User: The target is a leucine-rich repeat domain-containing protein from Enorma.

Target sequence: MSENNKPSLLTSDLVHAIPIVNGVVSIPAGYDAIVGAYEGNNAITCVRLPEGMCCIGGRAFSCCGKLESIDIPDSIVAIGDYAFSSCPELKEVVLPLGVKRVGKCAFAHCKGLMRVSLPPSIEEIGEDTFIGCSSDLVYEVAVGSSADQYLQSLHLPRVSRRVWRSSATSEAL

Starting nanobody, numbered sequentially: QVQLVESGGGLVQPGRSLRLSCAASGYDASKYPDAWYRQAPGKQRELVASILHPSDTAYADSVKGRFTISRDNGKNTVYLQMNSLKPEDTAVYYCNVDSRSYWGQGTQVTVSS

Predicted starting complex, target first:
């Protein structure tokens, strides 16, 4: 009979019904992924994604010129290609435990990004994920993880073990 | 298939300028950054400049203010304008289109008095 395995996608055609209040957008439950929805948006400053969303898809927040923060739920397993590219005001990103893949150029030209936490669950990080980020960006990783090896191969500085207590996973537990 | 023709390198004195060109075919700029990398003898390859859109460029701290990346979409060509060249800019310069898909032979830039 009918296929119920098609993902429910939040796309740019649907976002006008979701209010932005003082720069804050809270995405309602019921979407499996967000894909291109806020590309080029210069009104949002803070995004809250619902529990149960599995993927931040391609270009979801690309070129969000005023985006300062995003609340990424523990259900997210993948960050798509260019998902946060050209977000100059994005200051800190905490990828939750459970993220498996980070796409190509996902944080490209995030010129204001000061800190990113890359959990040990990551199995794949795409090409140029942090191209054009500040040389002051602090990368927090678990020693020996795929993210640690990725950054090491690029000769990027990193900080280990200071953030990888179980606090983020403790909230999920 | 992407094909690259790099040009514009050479030997110049400190303080002079060079313009590197990278002509590409089969390239889809809407999906990938264009970038210039360089590799000095005995050092690792490093990013020099990248461009995602005509108005969205990023630079290594060591070249900021002196180098400019640009793209001519009509010619499918990426440029690197290098002003106020210093001896530490001496390297083989590689253009990258299609996000690390092609690394040609590069073009040598030598800055020496």
């Amino acid at each position: 009979m009918s296929e119920n395995n098609k993902p429910s996608l939040l796309t740019s055609d649907l976002v006008h019904a979701i209010p932005i209040v003082n720069g804050v957008v809270s995405i309602p439950a019921g979407y499996d992924a967000i894909v291109g929805a806020y590309e080029g948006n210069n009104a949002i400053t803070c995004v809250r994604l619902p529990e149960g969303m599995c993927c931040i898809g391609g270009r979801a927040f690309s070129c969000c010129g005023k985006l300062e923060s995003i609340d990424i739920p523990d259900s997210i397993v993948a960050i798509g290609d260019y998902a946060f590219s050209s977000c100059p005001e994005l200051k800190e990103v905490v990828l939750p435990l459970g993220v498996k893949r980070v796409g190509k150029c996902a944080f490209a030209h995030c010129k204001g990004l000061m800190r990113v936490s890359l959990p040990p669950s990551i199995e794949e990080i795409g090409e140029d994920t942090f191209i054009g980020c500040s040389s002051d960006l602090v990368y927090e990783v678990a020693v020996g993880s795929s993210a640690d090896q990725y950054l090491q191969s690029l000769h990027l500085p990193r900080v280990s073990r200071r953030v990888w207590r179980s606090s983020a996973t403790s909230e999920a537990l | 298939q992407v094909q690259l023709v790099e040009s514009g390198g050479g030997l110049v004195q400190p303080g002079r300028s060079l313009r590197l060109s990278c002509a590409a075919s089969g390239y889809d700029a809407s999906k990938y950054p264009d970038a210039w990398y360089r590799q000095a003898p005995g050092k690792q390859r490093e990013l020099v400049a990248s461009i995602l859109h005509p108005s969205d460029t990023a630079y290594a701290d060591s070249v900021k203010g002196r180098f400019t990346i640009s793209r001519d979409n009509g010619k499918n060509t990426v440029y690197l304008q290098m002003n106020s060249l210093k001896p530490e800019d001496t390297a083989v310069y590689y253009c990258n289109v299609d996000s690390r898909s092609y690394w040609g032979q590069g073009t040598q830039v030598t800055v020496s008095s």

Advisor: All structures and outcomes here come from computation, so "positive" and "negative" describe predicted interfaces, not measured affinities.

User: What happens on mutating the nanobody's proline 33 to lysine?

Advisor: The predicted effect is strongly negative. Pro33, in CDR1, rests against the target's Cys105, while the lysine candidate has no reliable docked position. A long, charged side chain probably suits this nonpolar contact poorly. The starting design remains the baseline.

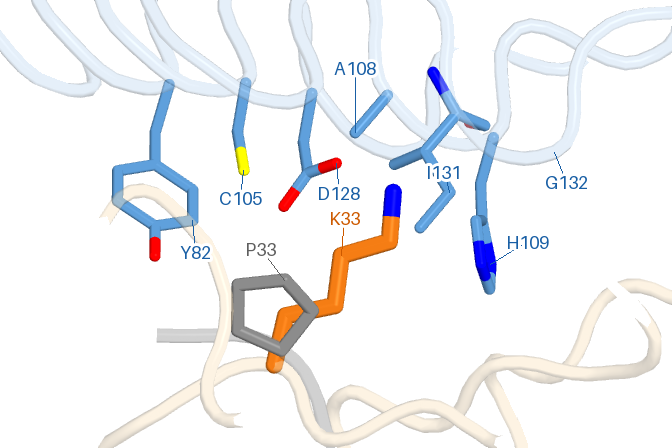
Proline 33 to lysine, overlaid on the baseline pose near target Tyr82 and Cys105, with the old side chain gray, the new one orange and target residues blue. Here and below, any dashes link polar atoms that lie close in one sampled model; the description keeps to bonds found in a majority of the models.

User: What about serine 50 to leucine, in CDR2?

Advisor: This has a large negative predicted effect. Ser50 hydrogen-bonds to the target's His109 and lies against its Ile131. Leucine cannot make that bond and needs more room, which may explain why no dependable complex emerges.

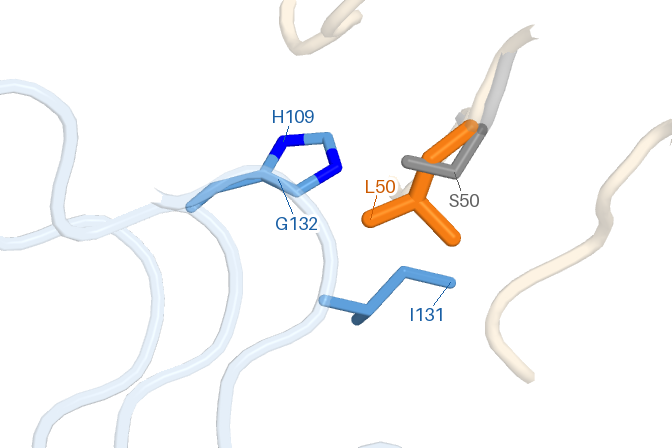
Serine 50 to leucine, overlaid on the baseline pose beside target His109 and Ile131.

User: And serine 30 to valine, in CDR1?

Advisor: The prediction is sharply negative. Ser30 has no consistent contact with the target, yet with valine the nanobody's placement becomes uncertain. The contacts do not explain this.

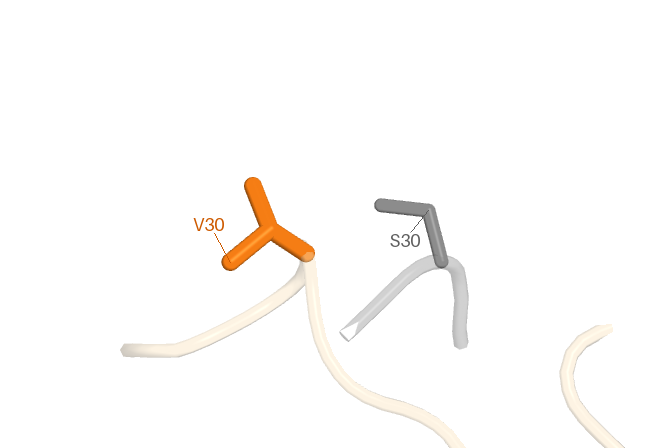
Serine 30 to valine, overlaid on the baseline pose, with no target residue near enough to draw.

User: How does lysine 31 to tryptophan fare?

Advisor: Its predicted effect is strongly negative. Lys31 also lacks a steady target contact, so no broken interaction accounts for the unreliable docking. A bulky ring might disturb CDR1, but that is conjecture.

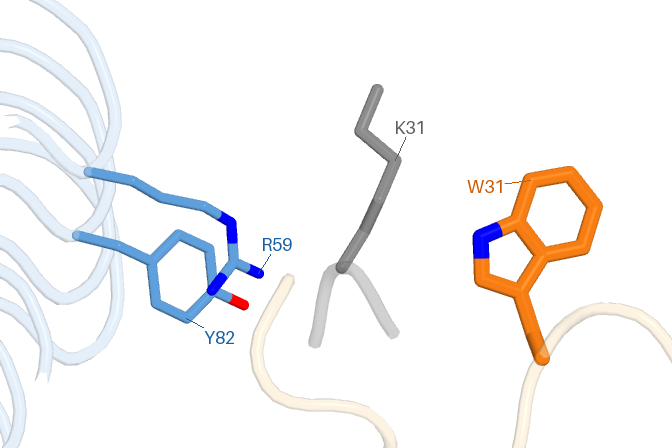
Lysine 31 to tryptophan, overlaid on the baseline pose near target Arg59 and Tyr82.

User: In CDR3, what does serine 99 to phenylalanine do?

Advisor: The predicted effect is negative, and large. Ser99 sits against the target's Lys104 and hydrogen-bonds to its Asp128. Phenylalanine removes the hydroxyl and brings a big nonpolar ring among charged residues, plausibly why the complex is left unresolved.

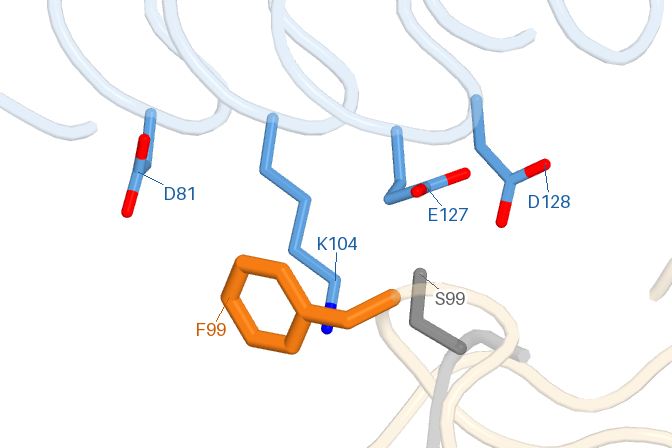
Serine 99 to phenylalanine, overlaid on the baseline pose near target Lys104, Glu127 and Asp128.

User: What about aspartate 56 to glutamine, in CDR2?

Advisor: The candidate comes out strongly negative in prediction. Asp56 hydrogen-bonds to the target's Ser86 and His109 and forms a salt bridge with its Lys111. Glutamine, longer and neutral, yields no trustworthy arrangement. This mutation alone cannot separate length from charge.

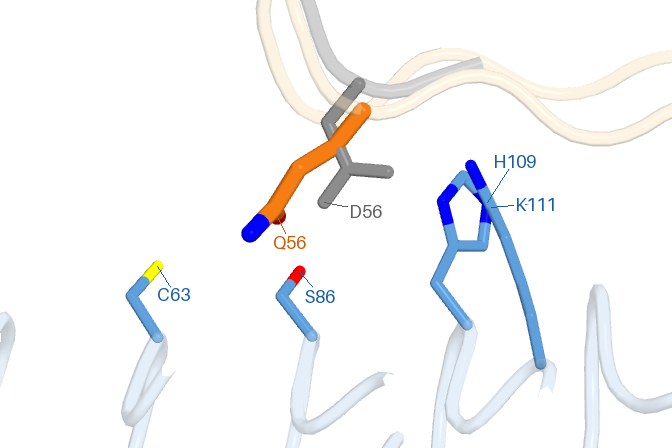
Aspartate 56 to glutamine, overlaid on the baseline pose near target Ser86, His109 and Lys111.

User: And serine 99 to arginine?

Advisor: A large negative effect is predicted. Arginine could in principle pair with the target's Asp128, serine's hydrogen-bond partner, but no convincing complex forms. Taken with phenylalanine, this suggests that the position tolerates little bulk. The baseline is still the starting design.

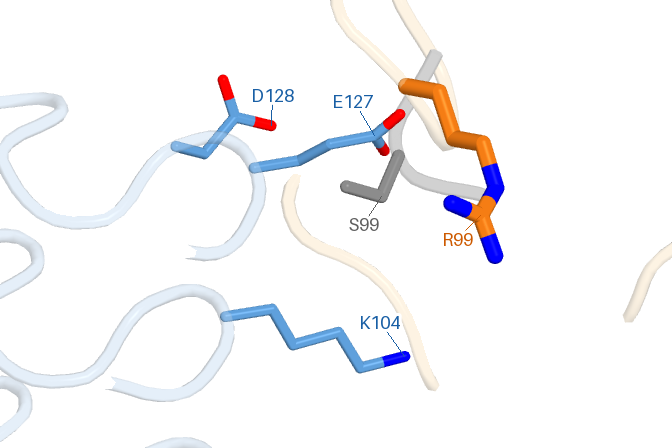
Serine 99 to arginine, with target Lys104, Glu127 and Asp128.

User: What comes of proline 33 to leucine?

Advisor: The predicted effect is positive. Where proline contacts only the target's Cys105, leucine also reaches Tyr82, His109, Asp128 and Ile131. Its backbone, which now has an amide hydrogen, bonds to Tyr82, while the nanobody's Tyr32 loses its own backbone bond to that residue.

Nanobody Lys31 and Asp98 gain hydrogen bonds to target Arg59 and Tyr82, respectively, and Gln44 and Ala58 lose packing contacts. Leucine seems to fill a largely nonpolar patch that proline underuses and lysine suits poorly. This candidate becomes the baseline.

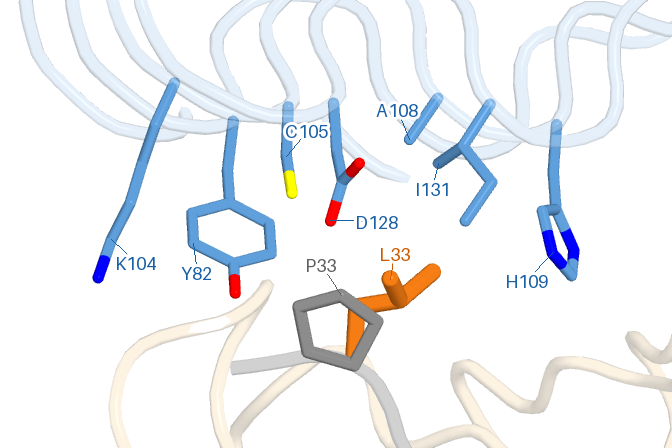
Proline 33 to leucine, among target Tyr82, Cys105, His109 and Ile131.

User: What about proline 54 to asparagine, in CDR2?

Advisor: This mutation is positive in the predictions. Pro54 makes no lasting contact, whereas asparagine lies against the target's Cys63 and hydrogen-bonds to its Ser86, a bond the nanobody's Asp56 gives up. Neighboring His53 gains hydrogen bonds to target Arg59 and Ser62, while Leu33 loses contact with target Asp128. The amide, perhaps helped by a freer backbone, appears to settle CDR2 onto this polar surface. Asn54 joins Leu33 in the baseline.

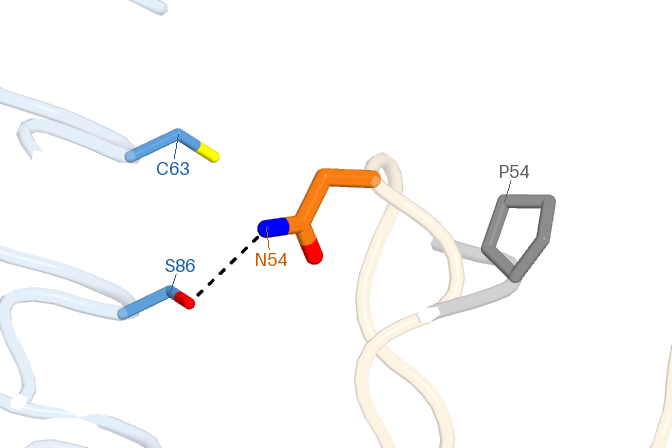
Proline 54 to asparagine near target Cys63 and Ser86, with the earlier nanobody overlaid on the new pose.

User: How does leucine 33 to phenylalanine compare?

Advisor: Here the predicted effect is heavily negative. Leu33 nestles among the target's Tyr82, Cys105 and Ile131, but the phenylalanine candidate cannot be placed with confidence. Both side chains are hydrophobic, so the ring's size or rigid shape is the likely problem. Leucine stays.

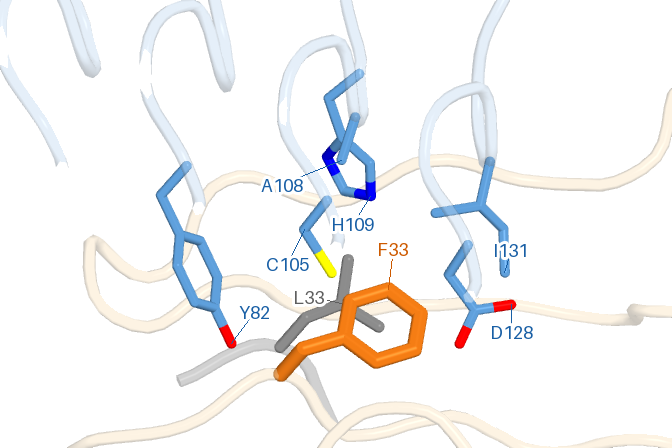
Leucine 33 to phenylalanine, with target Tyr82, Cys105 and Ile131.

User: What if alanine 58 to valine is combined with serine 99 to glycine?

Advisor: Together they have a strongly negative predicted effect. In CDR2, Val58 keeps alanine's contacts with the target's His109 and Gly132. Gly99 loses serine's hydrogen bond to target Asp128 and its packing against Lys104, and only grazes the surface. Nanobody Leu33 also loses contact with target Cys105. The missing hydroxyl is a plausible cause, but neither mutation is tested alone. Both are dropped.

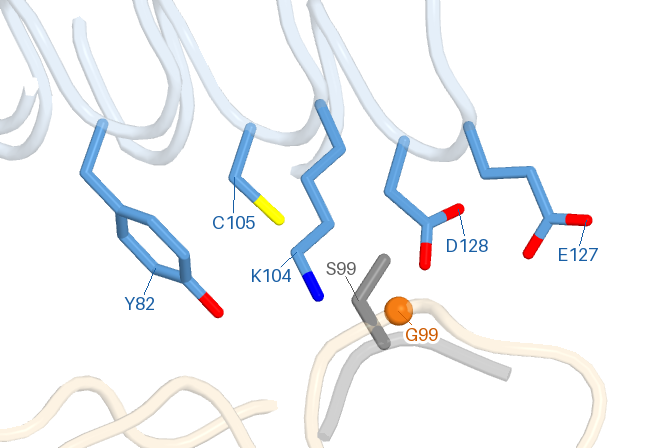
Serine 99 to glycine, with target Lys104, Glu127 and Asp128.

User: And alanine 58 to serine with serine 101 to arginine?

Advisor: For this pair the predicted effect is positive. Ser58 still rests on the target's His109 but loses alanine's contact with Gly132. In CDR3, Ser101 only brushes target Lys104, and Arg101 has no stable partner. The contacts do not account for the gain, and neither mutation can be credited alone. Both enter the baseline.

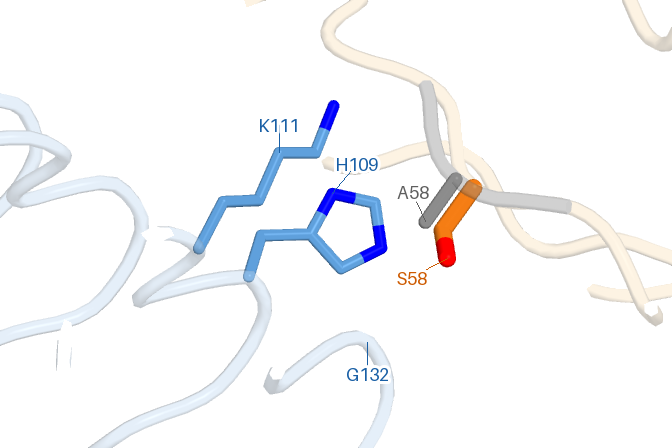
Alanine 58 to serine, with target His109, Lys111 and Gly132.

User: What does aspartate 98 to valine do in CDR3?

Advisor: It is predicted to be strongly negative. Asp98 holds the target's Lys104 through a salt bridge and a backbone hydrogen bond, while valine hardly reaches it. Nanobody Ser99 also loses its bond to target Asp128, and Arg100 trades its salt bridge with target Glu127 for a backbone bond. The aspartate seems to position CDR3 along these charged residues, and it is retained.

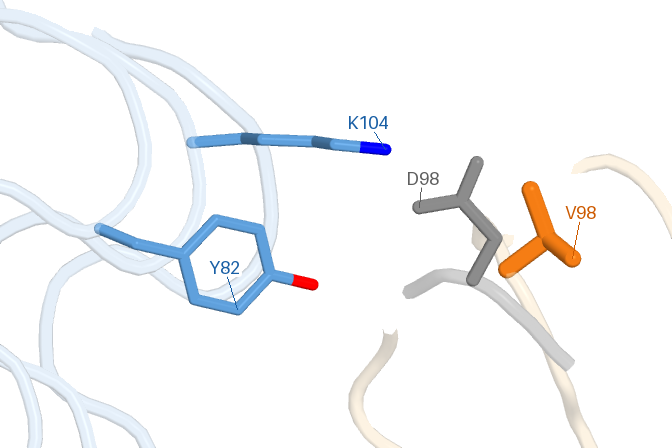
Aspartate 98 to valine, with target Tyr82 and Lys104.

User: What about histidine 53 to phenylalanine together with asparagine 54 to aspartate?

Advisor: The predicted effect is negative. His53 hydrogen-bonds to the target's Glu39, Arg59 and Ser62, whereas phenylalanine only lies against Cys63 and Ser86. Asp54 keeps neither of asparagine's contacts, with target Cys63 and Ser86. Nanobody Asp56 regains its bond to target Ser86, but Leu52 slips off that residue and Ser85. Losing the polar network probably outweighs such gains, though the two mutations' shares are unknown. The baseline stands.

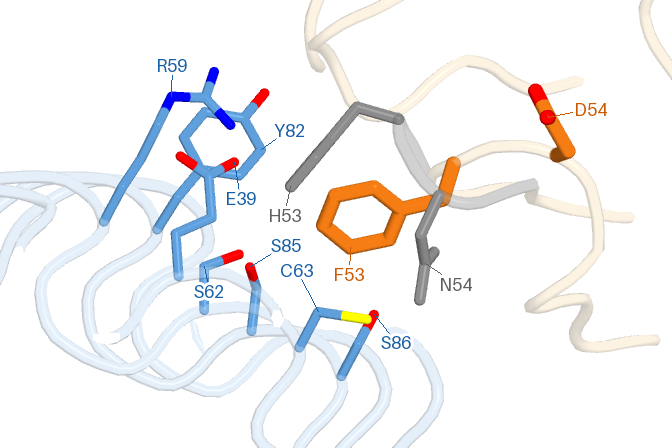
Histidine 53 to phenylalanine and asparagine 54 to aspartate, with target Glu39, Arg59, Ser62, Cys63 and Ser86.

User: And aspartate 56 to serine?

Advisor: The predicted effect is about neutral. Serine gives up the salt bridge to the target's Lys111, but keeps a hydrogen bond to His109 and adds a backbone bond and packing there. Charge therefore looks dispensable in this baseline, and glutamine's trouble in the starting design may lie in its length. Asp56 stays.

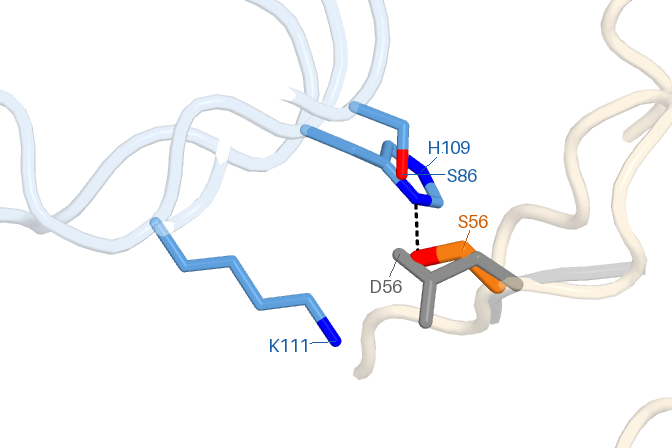
Aspartate 56 to serine, with target Ser86, His109 and Lys111.

User: Which design is best overall?

Advisor: The baseline carrying proline 33 to leucine, proline 54 to asparagine, alanine 58 to serine and serine 101 to arginine. Its interface is confidently modelled, and the predicted effect relative to the start is strongly positive.

Final sequence: QVQLVESGGGLVQPGRSLRLSCAASGYDASKYLDAWYRQAPGKQRELVASILHNSDTSYADSVKGRFTISRDNGKNTVYLQMNSLKPEDTAVYYCNVDSRRYWGQGTQVTVSS

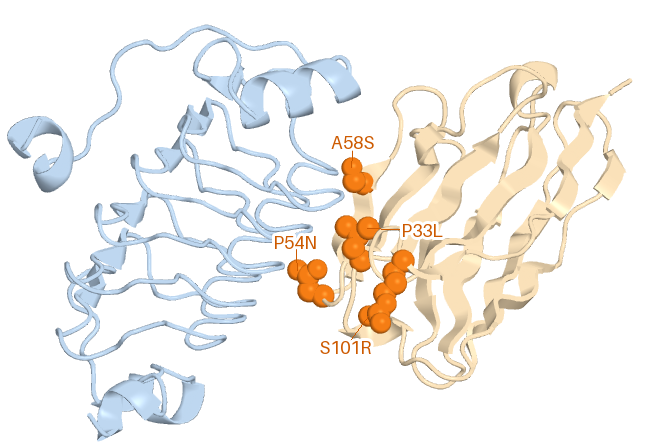
The final complex, with the target pale blue, the nanobody pale orange and side chains that differ from the start as orange spheres.

User: What does this target want from a binder?

Advisor: The predictions favor a medium-sized aliphatic side chain, leucine, at nanobody position 33, against target Tyr82, Cys105 and Ile131. Leu47 and Leu52 extend that packing, though neither is varied.

In CDR2 they favor hydrogen-bonding side chains: His53 toward target Glu39, Arg59 and Ser62, Asn54 toward target Ser86, and short polar residues at 50 and 56 toward target His109. In CDR3 they favor Asp98 opposite target Lys104 and a small hydroxyl at 99 for target Asp128, with the unvaried Arg100 bridging to target Glu127 and Asp128. Ser58 and Arg101 are supported only as a pair.

They disfavor lysine or phenylalanine at 33, added bulk at 50, 56 or 99, and valine at 98. Valine at 30 and tryptophan at 31 also fare poorly, so a position without steady contacts is not necessarily free to change.